Q: What is the target, and where does the binder sit?

A: It is a DUF2442 domain-containing protein from Comamonas. The site combines a helical stretch, acidic patches and exposed loops. All structures and binding outcomes here come from computation, not measurement.

Q: The target sequence, possibly a single domain, is: MKVVARKVFPEVRLPAGETDVFDIRRTGASLEIVVKNLVDDTVTLHISFPHYEALLETDEGNHSAYWCSGQFKDGIVYEIAAGGLLSREQAMPGLLTSAAALPDVREWFIATCGCCVTVVSSTQPSYQLHTQR

The starting design, a 90-residue minibinder, is: MSRREERRERRRRGEISPREAGRALADEVESLSPEEVRRINEEIRRRRDEDKSLFEANGKEILVPKNGRALDEFYRLFREILEEYRRERR

In silico complex, binder last:
């Protein structure tokens, strides 16, 4: 199964250089993921999901297929339309059986330098940029 | 040493991230013919016994390491093979 991904929030700009997941926050049913540049923290990206079905944090080394696909060149947040966790569960359910059956469920991927986050959710993510100097 | 500090240390030593290596590889593959990809895959099998899988990059299947942390070293090998192939055709 080949990887199909689409950049989300293409207007988002962080300082040039490598990024990192600074924090993953769960508050009630909601999820917030905080992304910063490794060196320059004057701009912080906050990604919010009102609800989620699954959350997976992985080391970047687990995603050779993503990195070599040519679809993850310069974005931070992606929707994974095929070739990820959700697609595999939809084809052969075993772990996320309830989530795999939801009609609006999507897989979202936050790509940073060393820490990657996968979120399975039927809710739409939103973002905020916080600027401080 | 935290994971963030370990990443910074690797970068100071000149290592590129798995993502950067994969991006560079995908960019190079974009300009290759299917015949060039087959030739490179054959040479990769011959030169490396590292466990590899075929992944699709820009509509072309190319051998890459299963362990993404090896992509930096692999990219250097890929570049060497490609340059040798292109010299032979000149």
């Amino acid at each position: 199964m080949k990887v199909v991904a689409r950049k989300v929030f293409p207007e988002v700009r962080l300082p040039a250089g490598e990024t990192d997941v600074f924090d993953i926050r769960r508050t009630g049913a909601s999820l917030e993921i905080v992304v910063k540049n490794l060196v320059d923290d004057t701009v912080t990206l906050h990604i919010s999901f009102p609800h989620y079905e699954a959350l997976l944090e992985t080391d970047e080394g687990n995603h050779s297929a993503y990195w070599c696909s040519g679809q993850f060149k310069d974005g931070i947040v992606y929707e994974i339309a095929a070739g990820g966790l959700l697609s595999r569960e939809q084809a052969m359910p075993g772990l996320l059986t309830s989530a795999a059956a939801l009609p609006d469920v999507r897989e979202w991927f936050i790509a940073t330098c060393g820490c990657c986050v996968t979120v399975v959710s039927s809710t739409q993510p939103s973002y905020q940029l916080h600027t401080q100097r | 040493m935290s994971r963030r500090e370990e990443r910074r240390e690797r970068r100071r030593r000149g290592e590129i991230s798995p993502r950067e290596a994969g991006r560079a590889l995908a960019d190079e593959v974009e300009s290759l013919s299917p015949e060039e990809v087959r030739r490179i895959n054959e040479e990769i099998r011959r030169r490396r016994d590292e466990d590899k899988s075929l992944f699709e990059a820009n509509g072309k299947e190319i051998l890459v390491p299963k362990n993404g942390r090896a992509l930096d070293e692999f990219y250097r090998l890929f570049r060497e093979i490609l340059e040798e192939y292109r010299r032979e055709r000149r």

How do they meet?

A: In the model, the binder's first helix faces target E18, D20 and E60. Its second helix, a strand and its fourth helix gather around target S64, W67 and C68. Every mutation that follows is in the binder.

Q: Could R11Q+N67F cost the binder some grip?

A: Yes, the predicted grip loosens. Binder R11, in the first helix, forms salt bridges with target E18 and E60, which neutral glutamine cannot do. Binder N67, in a loop, only grazes the target. Lost charge is a plausible cause, but no reliable pose emerges to confirm it.

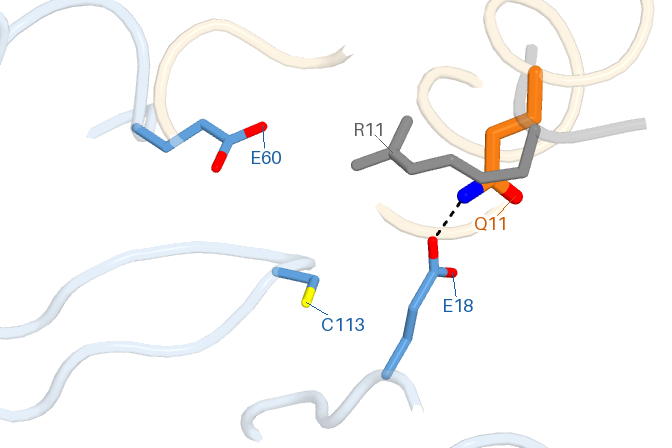
R11Q near target E18, E60 and C113, with the old side chain gray, the new one orange and target residues blue. Only one of the repeated predictions is pictured each time, with dashes for its possible hydrogen bonds; a bond that most other predictions lack is treated as absent in the text.

Q: Is E20R+G22A a gain, a loss or neutral?

A: A predicted loss, with no trustworthy pose. Both positions are in the binder's second helix. Reversing E20's charge looks helpful beside target E18, but G22 lies close to target W67 and C68, where even a methyl group might crowd. Either mutation could be responsible.

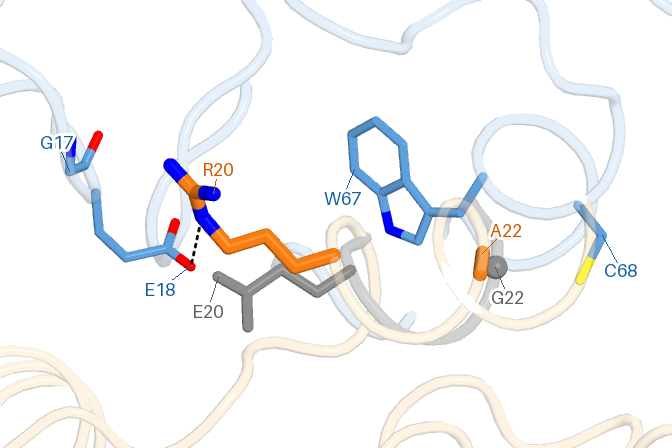
E20R+G22A with target G17, E18, W67 and C68.

Q: What is the net effect of S17D+L25Q?

A: A net loss in predicted binding, and the placement is uncertain. Binder loop residue S17 lies near target E18 and E60, which may repel aspartate. Binder L25 only brushes target C68, though glutamine there might unsettle the second helix's packing.

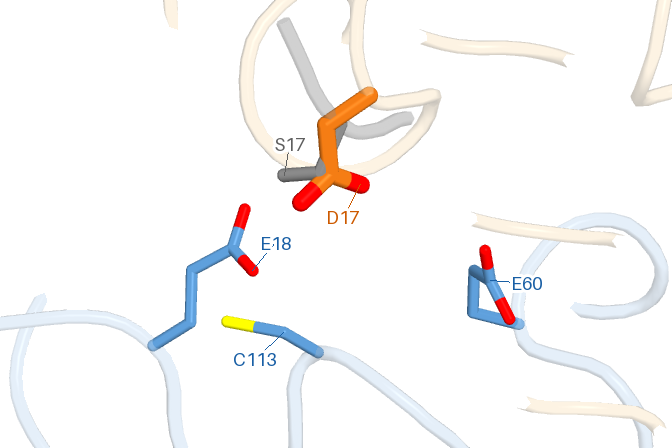
S17D with target E18, E60 and C113.

Q: Does D51F+F55E reduce the binder's hold?

A: Yes, the modelled hold is reduced, and no dependable pose is found. Binder loop residue D51 has no lasting target contact, while F55, on the first strand, rests against target S64 and A65. A charge may suit that small packing surface poorly.

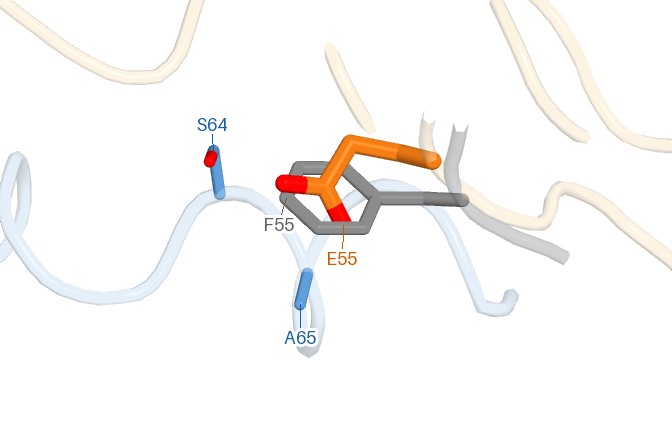
F55E with target S64 and A65.

Q: Would R19N+L71Y bind less well than the current lead?

A: No, it is predicted to bind about as well, so the starting design stays. Binder R19, in the second helix, lies against target W67 and hydrogen-bonds to Y78 and the backbone of F72, G75 and A111. Asparagine keeps W67 and bonds instead to target E60 and the T112 backbone. In the fourth helix, binder Y71 keeps leucine's packing on target S64 and C68 but loses W67. The new contacts may offset the lost ones.

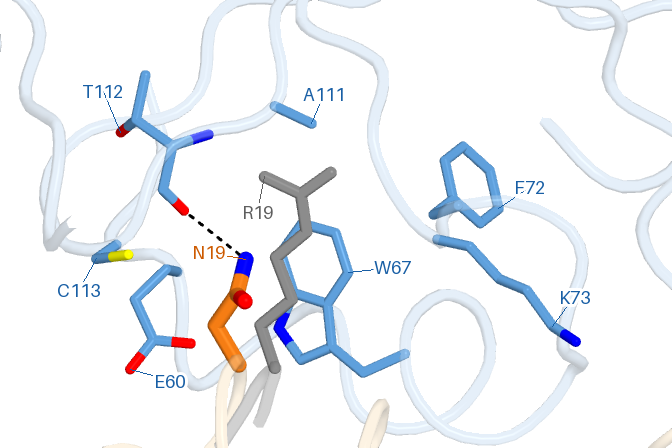
R19N with target E60, W67, F72, K73, T112 and C113.

Q: If I order R4I+R23Q, should I expect better or worse binding?

A: Far better, by prediction, and it becomes the current lead. In the first helix, binder I4 gives up arginine's salt bridge to target D20 but still packs on L38, a natural hydrophobic partner. In the second, binder Q23 keeps the backbone bond to target W67, adds packing on G70 and bonds to the K73 backbone. Removing a positive charge beside that lysine may help, though the mutations share the credit.

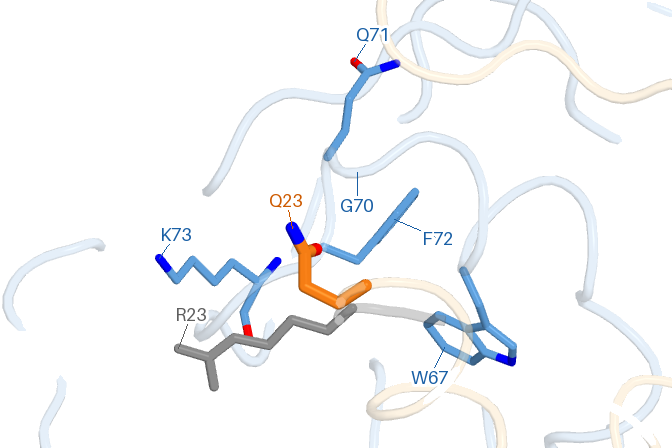
R23Q with target W67, G70, F72 and K73.

Q: Could G68Y+L71Y cost the binder some grip?

A: Yes, the computed grip loosens. Binder G68, in the fourth helix, loses its backbone bonds to target G61 and S64. Binder Y71 trades packing on target S64, W67 and C68 for a hydrogen bond to S64. Since L71Y appeared in a neutral variant earlier, suspicion leans toward bulk at 68, although the background differs.

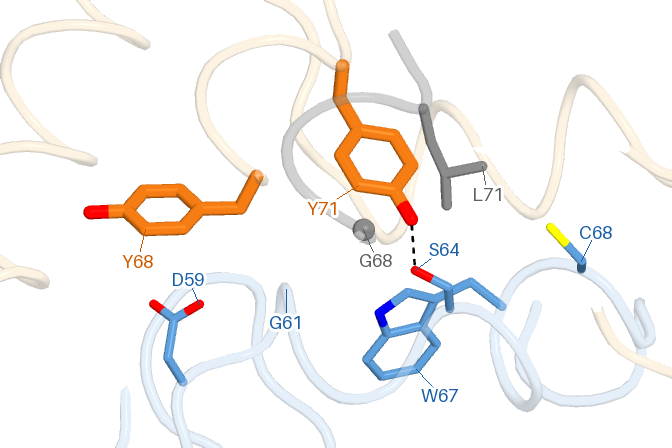
G68Y+L71Y with target D59, G61, S64, W67 and C68.

Q: How would you label R19Y+P65N: gain, loss or neutral?

A: A large predicted loss. Binder Y19 still touches target W67 but shifts toward E60 and C113, abandoning arginine's hydrogen bonds. On the binder's second strand, N65 loses proline's backbone bond to target S64. Binder Q23 also loses its bonds to target W67 and K73, suggesting the disturbance spreads.

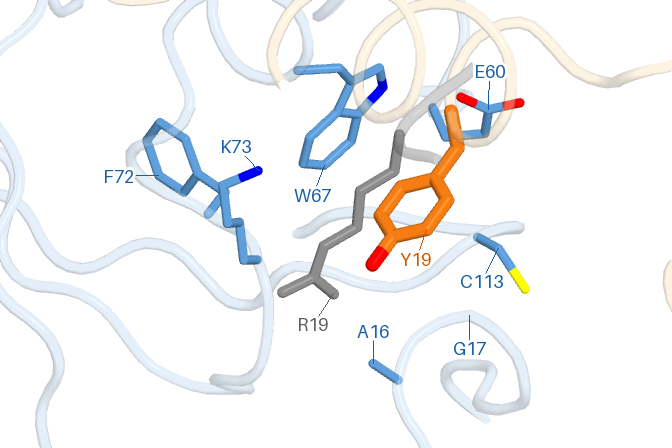
R19Y with target E60, W67, F72, K73 and C113.

Q: What is the net effect of Q23N+N67A?

A: A large net loss in the prediction. Binder N23, one carbon shorter, bonds to the backbone of target F72 instead of K73 and no longer packs on G70. Binder position 67 remains marginal, but nearby R69 loses its salt bridges to target D59 and E60. Shorter reach and an altered binder loop could both contribute.

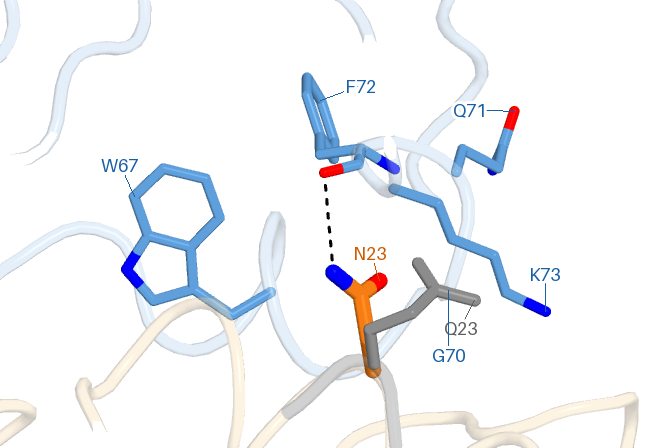
Q23N with target W67, G70, F72 and K73.

Q: Does L25I+K66Q weaken the hold?

A: No, the predicted hold is about the same, and the current lead stays. Binder loop residue 66 bonds to target S64 through its backbone, which glutamine preserves. Binder I25 drops only a faint contact with target C68.

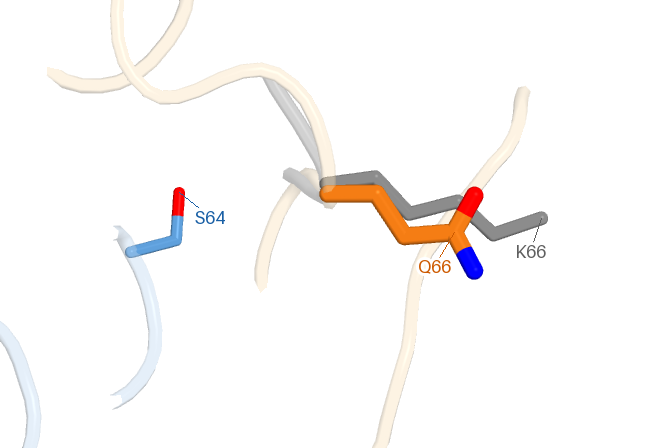
K66Q with target S64.

Q: Would R11N+G22N bind less well than the current lead?

A: Yes, far less well in the prediction, with no credible pose. Asparagine cannot replace binder R11's salt bridge to target E18, and at binder 22 it adds bulk beside target W67 and C68. Both positions featured in earlier losses, but neither is changed alone.

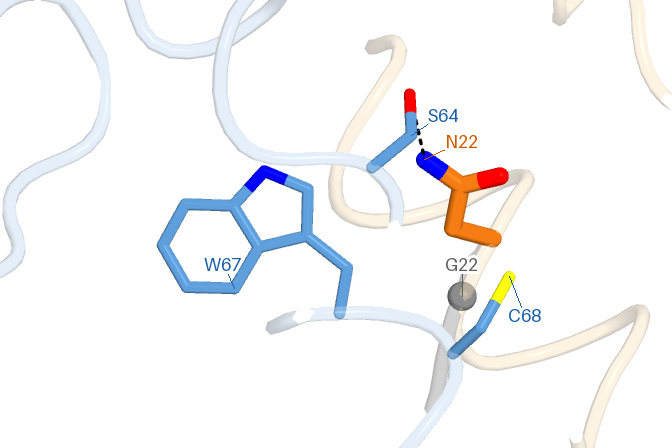
G22N with target S64, W67 and C68.

Q: Is P18K+Q23W better or worse, as a candidate to order?

A: Much worse; predicted binding drops sharply. Binder K18, in the second helix, keeps proline's packing on target E60 and adds a backbone bond, but no salt bridge. Binder W23 packs on target W67, F72 and K73 yet loses the backbone bond to W67, and binder R19 releases target Y78. Larger side chains may be displacing this helix.

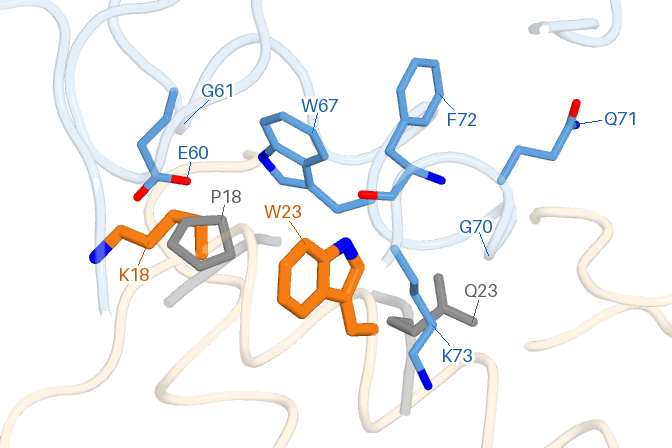
P18K+Q23W with target E60, G61, W67, F72 and K73.

Q: Could R3Q+F55N cost the binder some grip?

A: Yes, the expected grip loosens. In the first helix, binder Q3 loses arginine's hydrogen bond to the target G114 backbone. Binder N55 packs on target A65 but no longer S64. Less positive charge and less hydrophobic surface are both plausible causes.

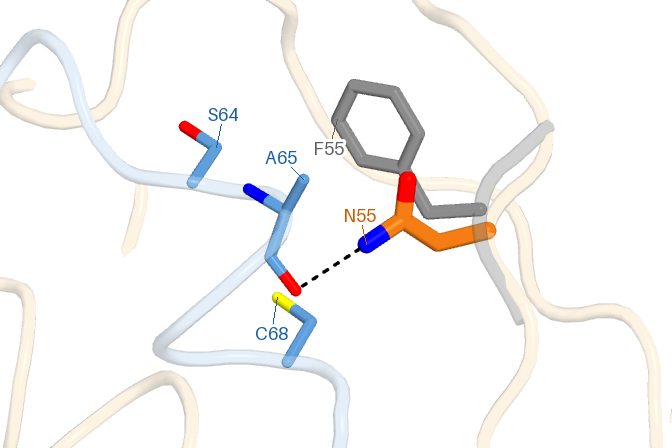
F55N with target S64, A65 and C68.

Q: Does F55V+D72G count as gain, loss or neutral?

A: A predicted gain, making it the current lead. Binder V55 packs on target A65 and C68 instead of S64 and A65, so a compact hydrophobic group may fit better. Binder 72, in the fourth helix, makes no steady contact either way but could act indirectly. Binder R8 gains a salt bridge to target E18, while binder G68 loses its backbone bonds, so the contacts explain the gain only partly.

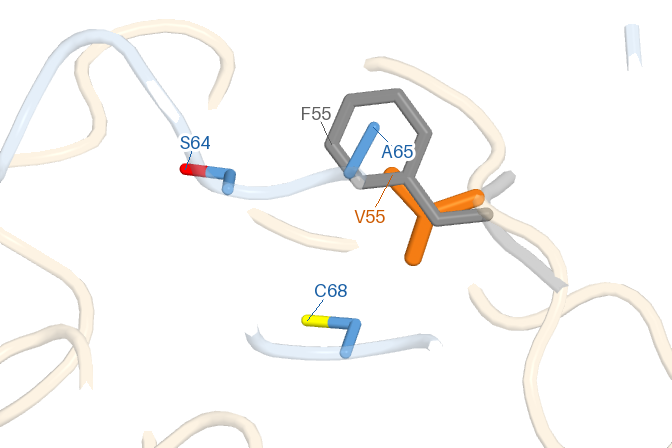
F55V with target S64, A65 and C68.

Q: What is the net effect of L25Y+A57T?

A: A net loss in modelled binding. Binder Y25 just reaches target C68. On the first strand, binder T57 turns alanine's glancing contact into hydrogen bonds with the backbone of target C68 and S69. However, binder R19 loses target Y78 and binder R69 loses target D59, which may outweigh the additions.

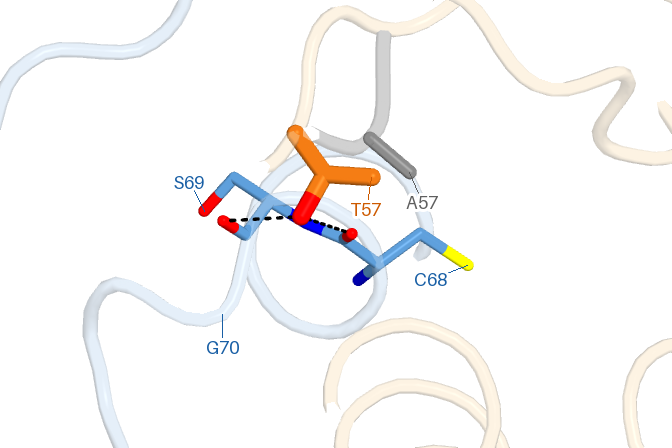
A57T with target C68, S69 and G70.

Q: Does R3I+E56R reduce the hold?

A: Yes, the predicted hold falls steeply. Binder R3 in the current lead forms a salt bridge with target E57 and packs on G114; isoleucine does neither. Binder strand residue 56 still packs on target K2, but now puts a positive charge against a lysine. Both changes appear to worsen the charge match.

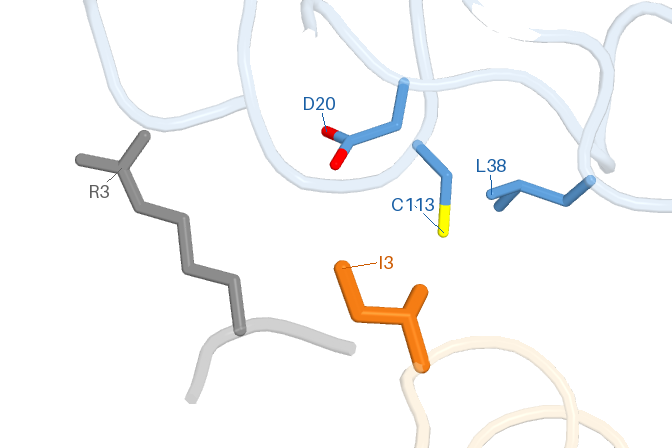
R3I with target D20, L38 and C113, the old binder laid onto the new pose.

Q: Would R3E+P18Q bind less well than the current lead?

A: Yes, it is expected to bind far less well. Binder E3 loses the bridge to target E57 and sits near target D59, where repulsion is likely. Binder Q18 keeps its packing on target E60 and G61 and adds a backbone bond, so the charge reversal is the clearer suspect, though losing proline may matter too.

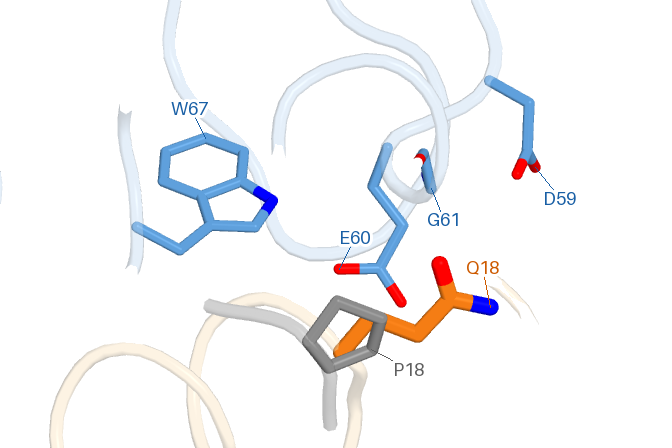
P18Q with target D59, E60, G61 and W67.

Q: Before ordering R19F+G68H, should I expect better or worse binding?

A: Far worse in the prediction, and the pose shifts. Binder F19 packs on target E60, W67, T112 and C113 but cannot make arginine's side-chain hydrogen bonds. Binder H68 now presses on target G61, and binder Q23 loses its backbone bond to target W67. The added packing apparently fails to compensate.

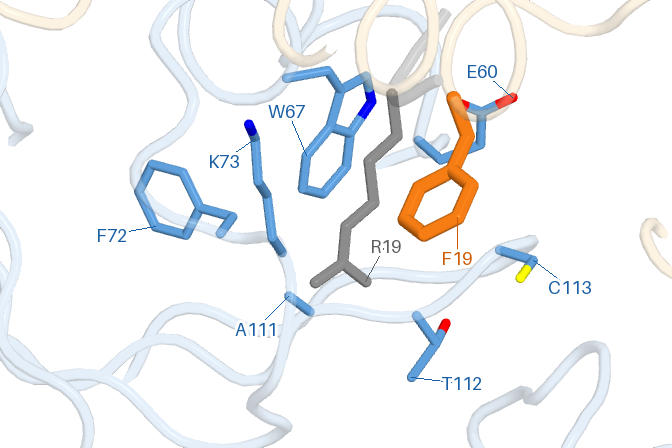
R19F with target E60, W67, F72, T112 and C113.

Q: Could Q23E+G68R cost the binder some grip?

A: Yes, the predicted grip loosens greatly. Binder R68 gains a salt bridge with target D59, but binder E23 loses glutamine's backbone bond and packing, only skimming target W67, F72 and K73. Binder I4 also leaves target L38. An attractive charge pair seems insufficient when the surrounding fit deteriorates.

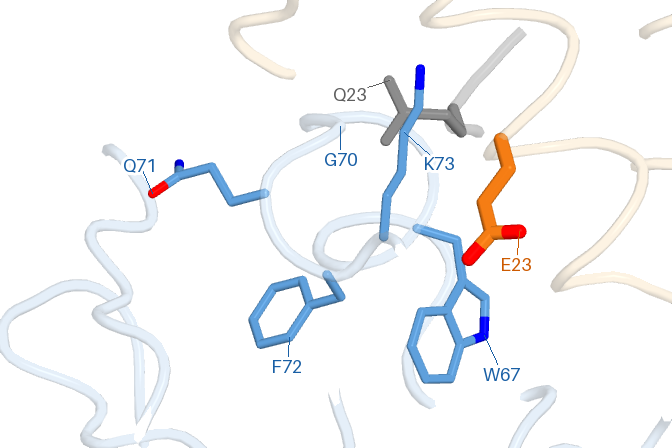
Q23E with target W67, G70, F72 and K73.

Q: Which design is best overall?

A: The one carrying R4I+R23Q+F55V+D72G. It has a confidently modelled interface and is predicted to bind far better than the start.

Its sequence is: MSRIEERRERRRRGEISPREAGQALADEVESLSPEEVRRINEEIRRRRDEDKSLVEANGKEILVPKNGRALGEFYRLFREILEEYRRERR

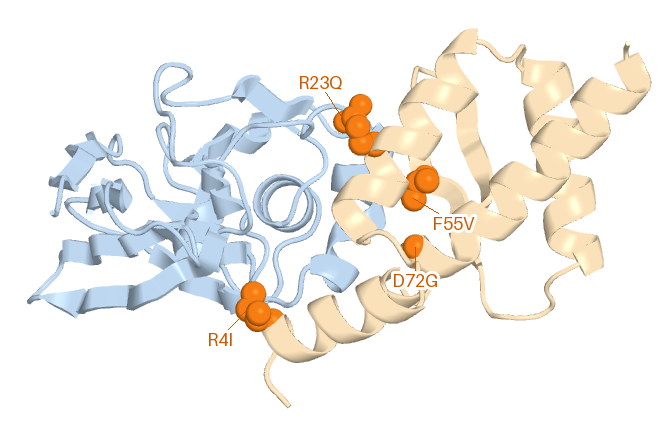
The final complex, with the target pale blue, the binder pale orange and side chains that differ from the start as orange spheres.

Q: What does this target want from a binder?

A: The predictions favor arginines at binder 3, 7, 8, 10 and 69 facing target E18, E57, D59 and E60, with hydrophobic I4 against target L38. In the second helix they favor P18 on target E60 and G61, R19 reaching past target W67 to Y78 and nearby backbone, and neutral Q23 against target G70 and K73. Asparagine at 19 is tolerated in one pairing. Compact V55 and L71 cover target S64, A65 and C68.

They disfavor replacing binder R3 or R11, enlarging G22 or G68, aromatics at 19, polar residues at 55, and asparagine, tryptophan or glutamate at 23. Because mutations come in pairs, each preference remains an inference.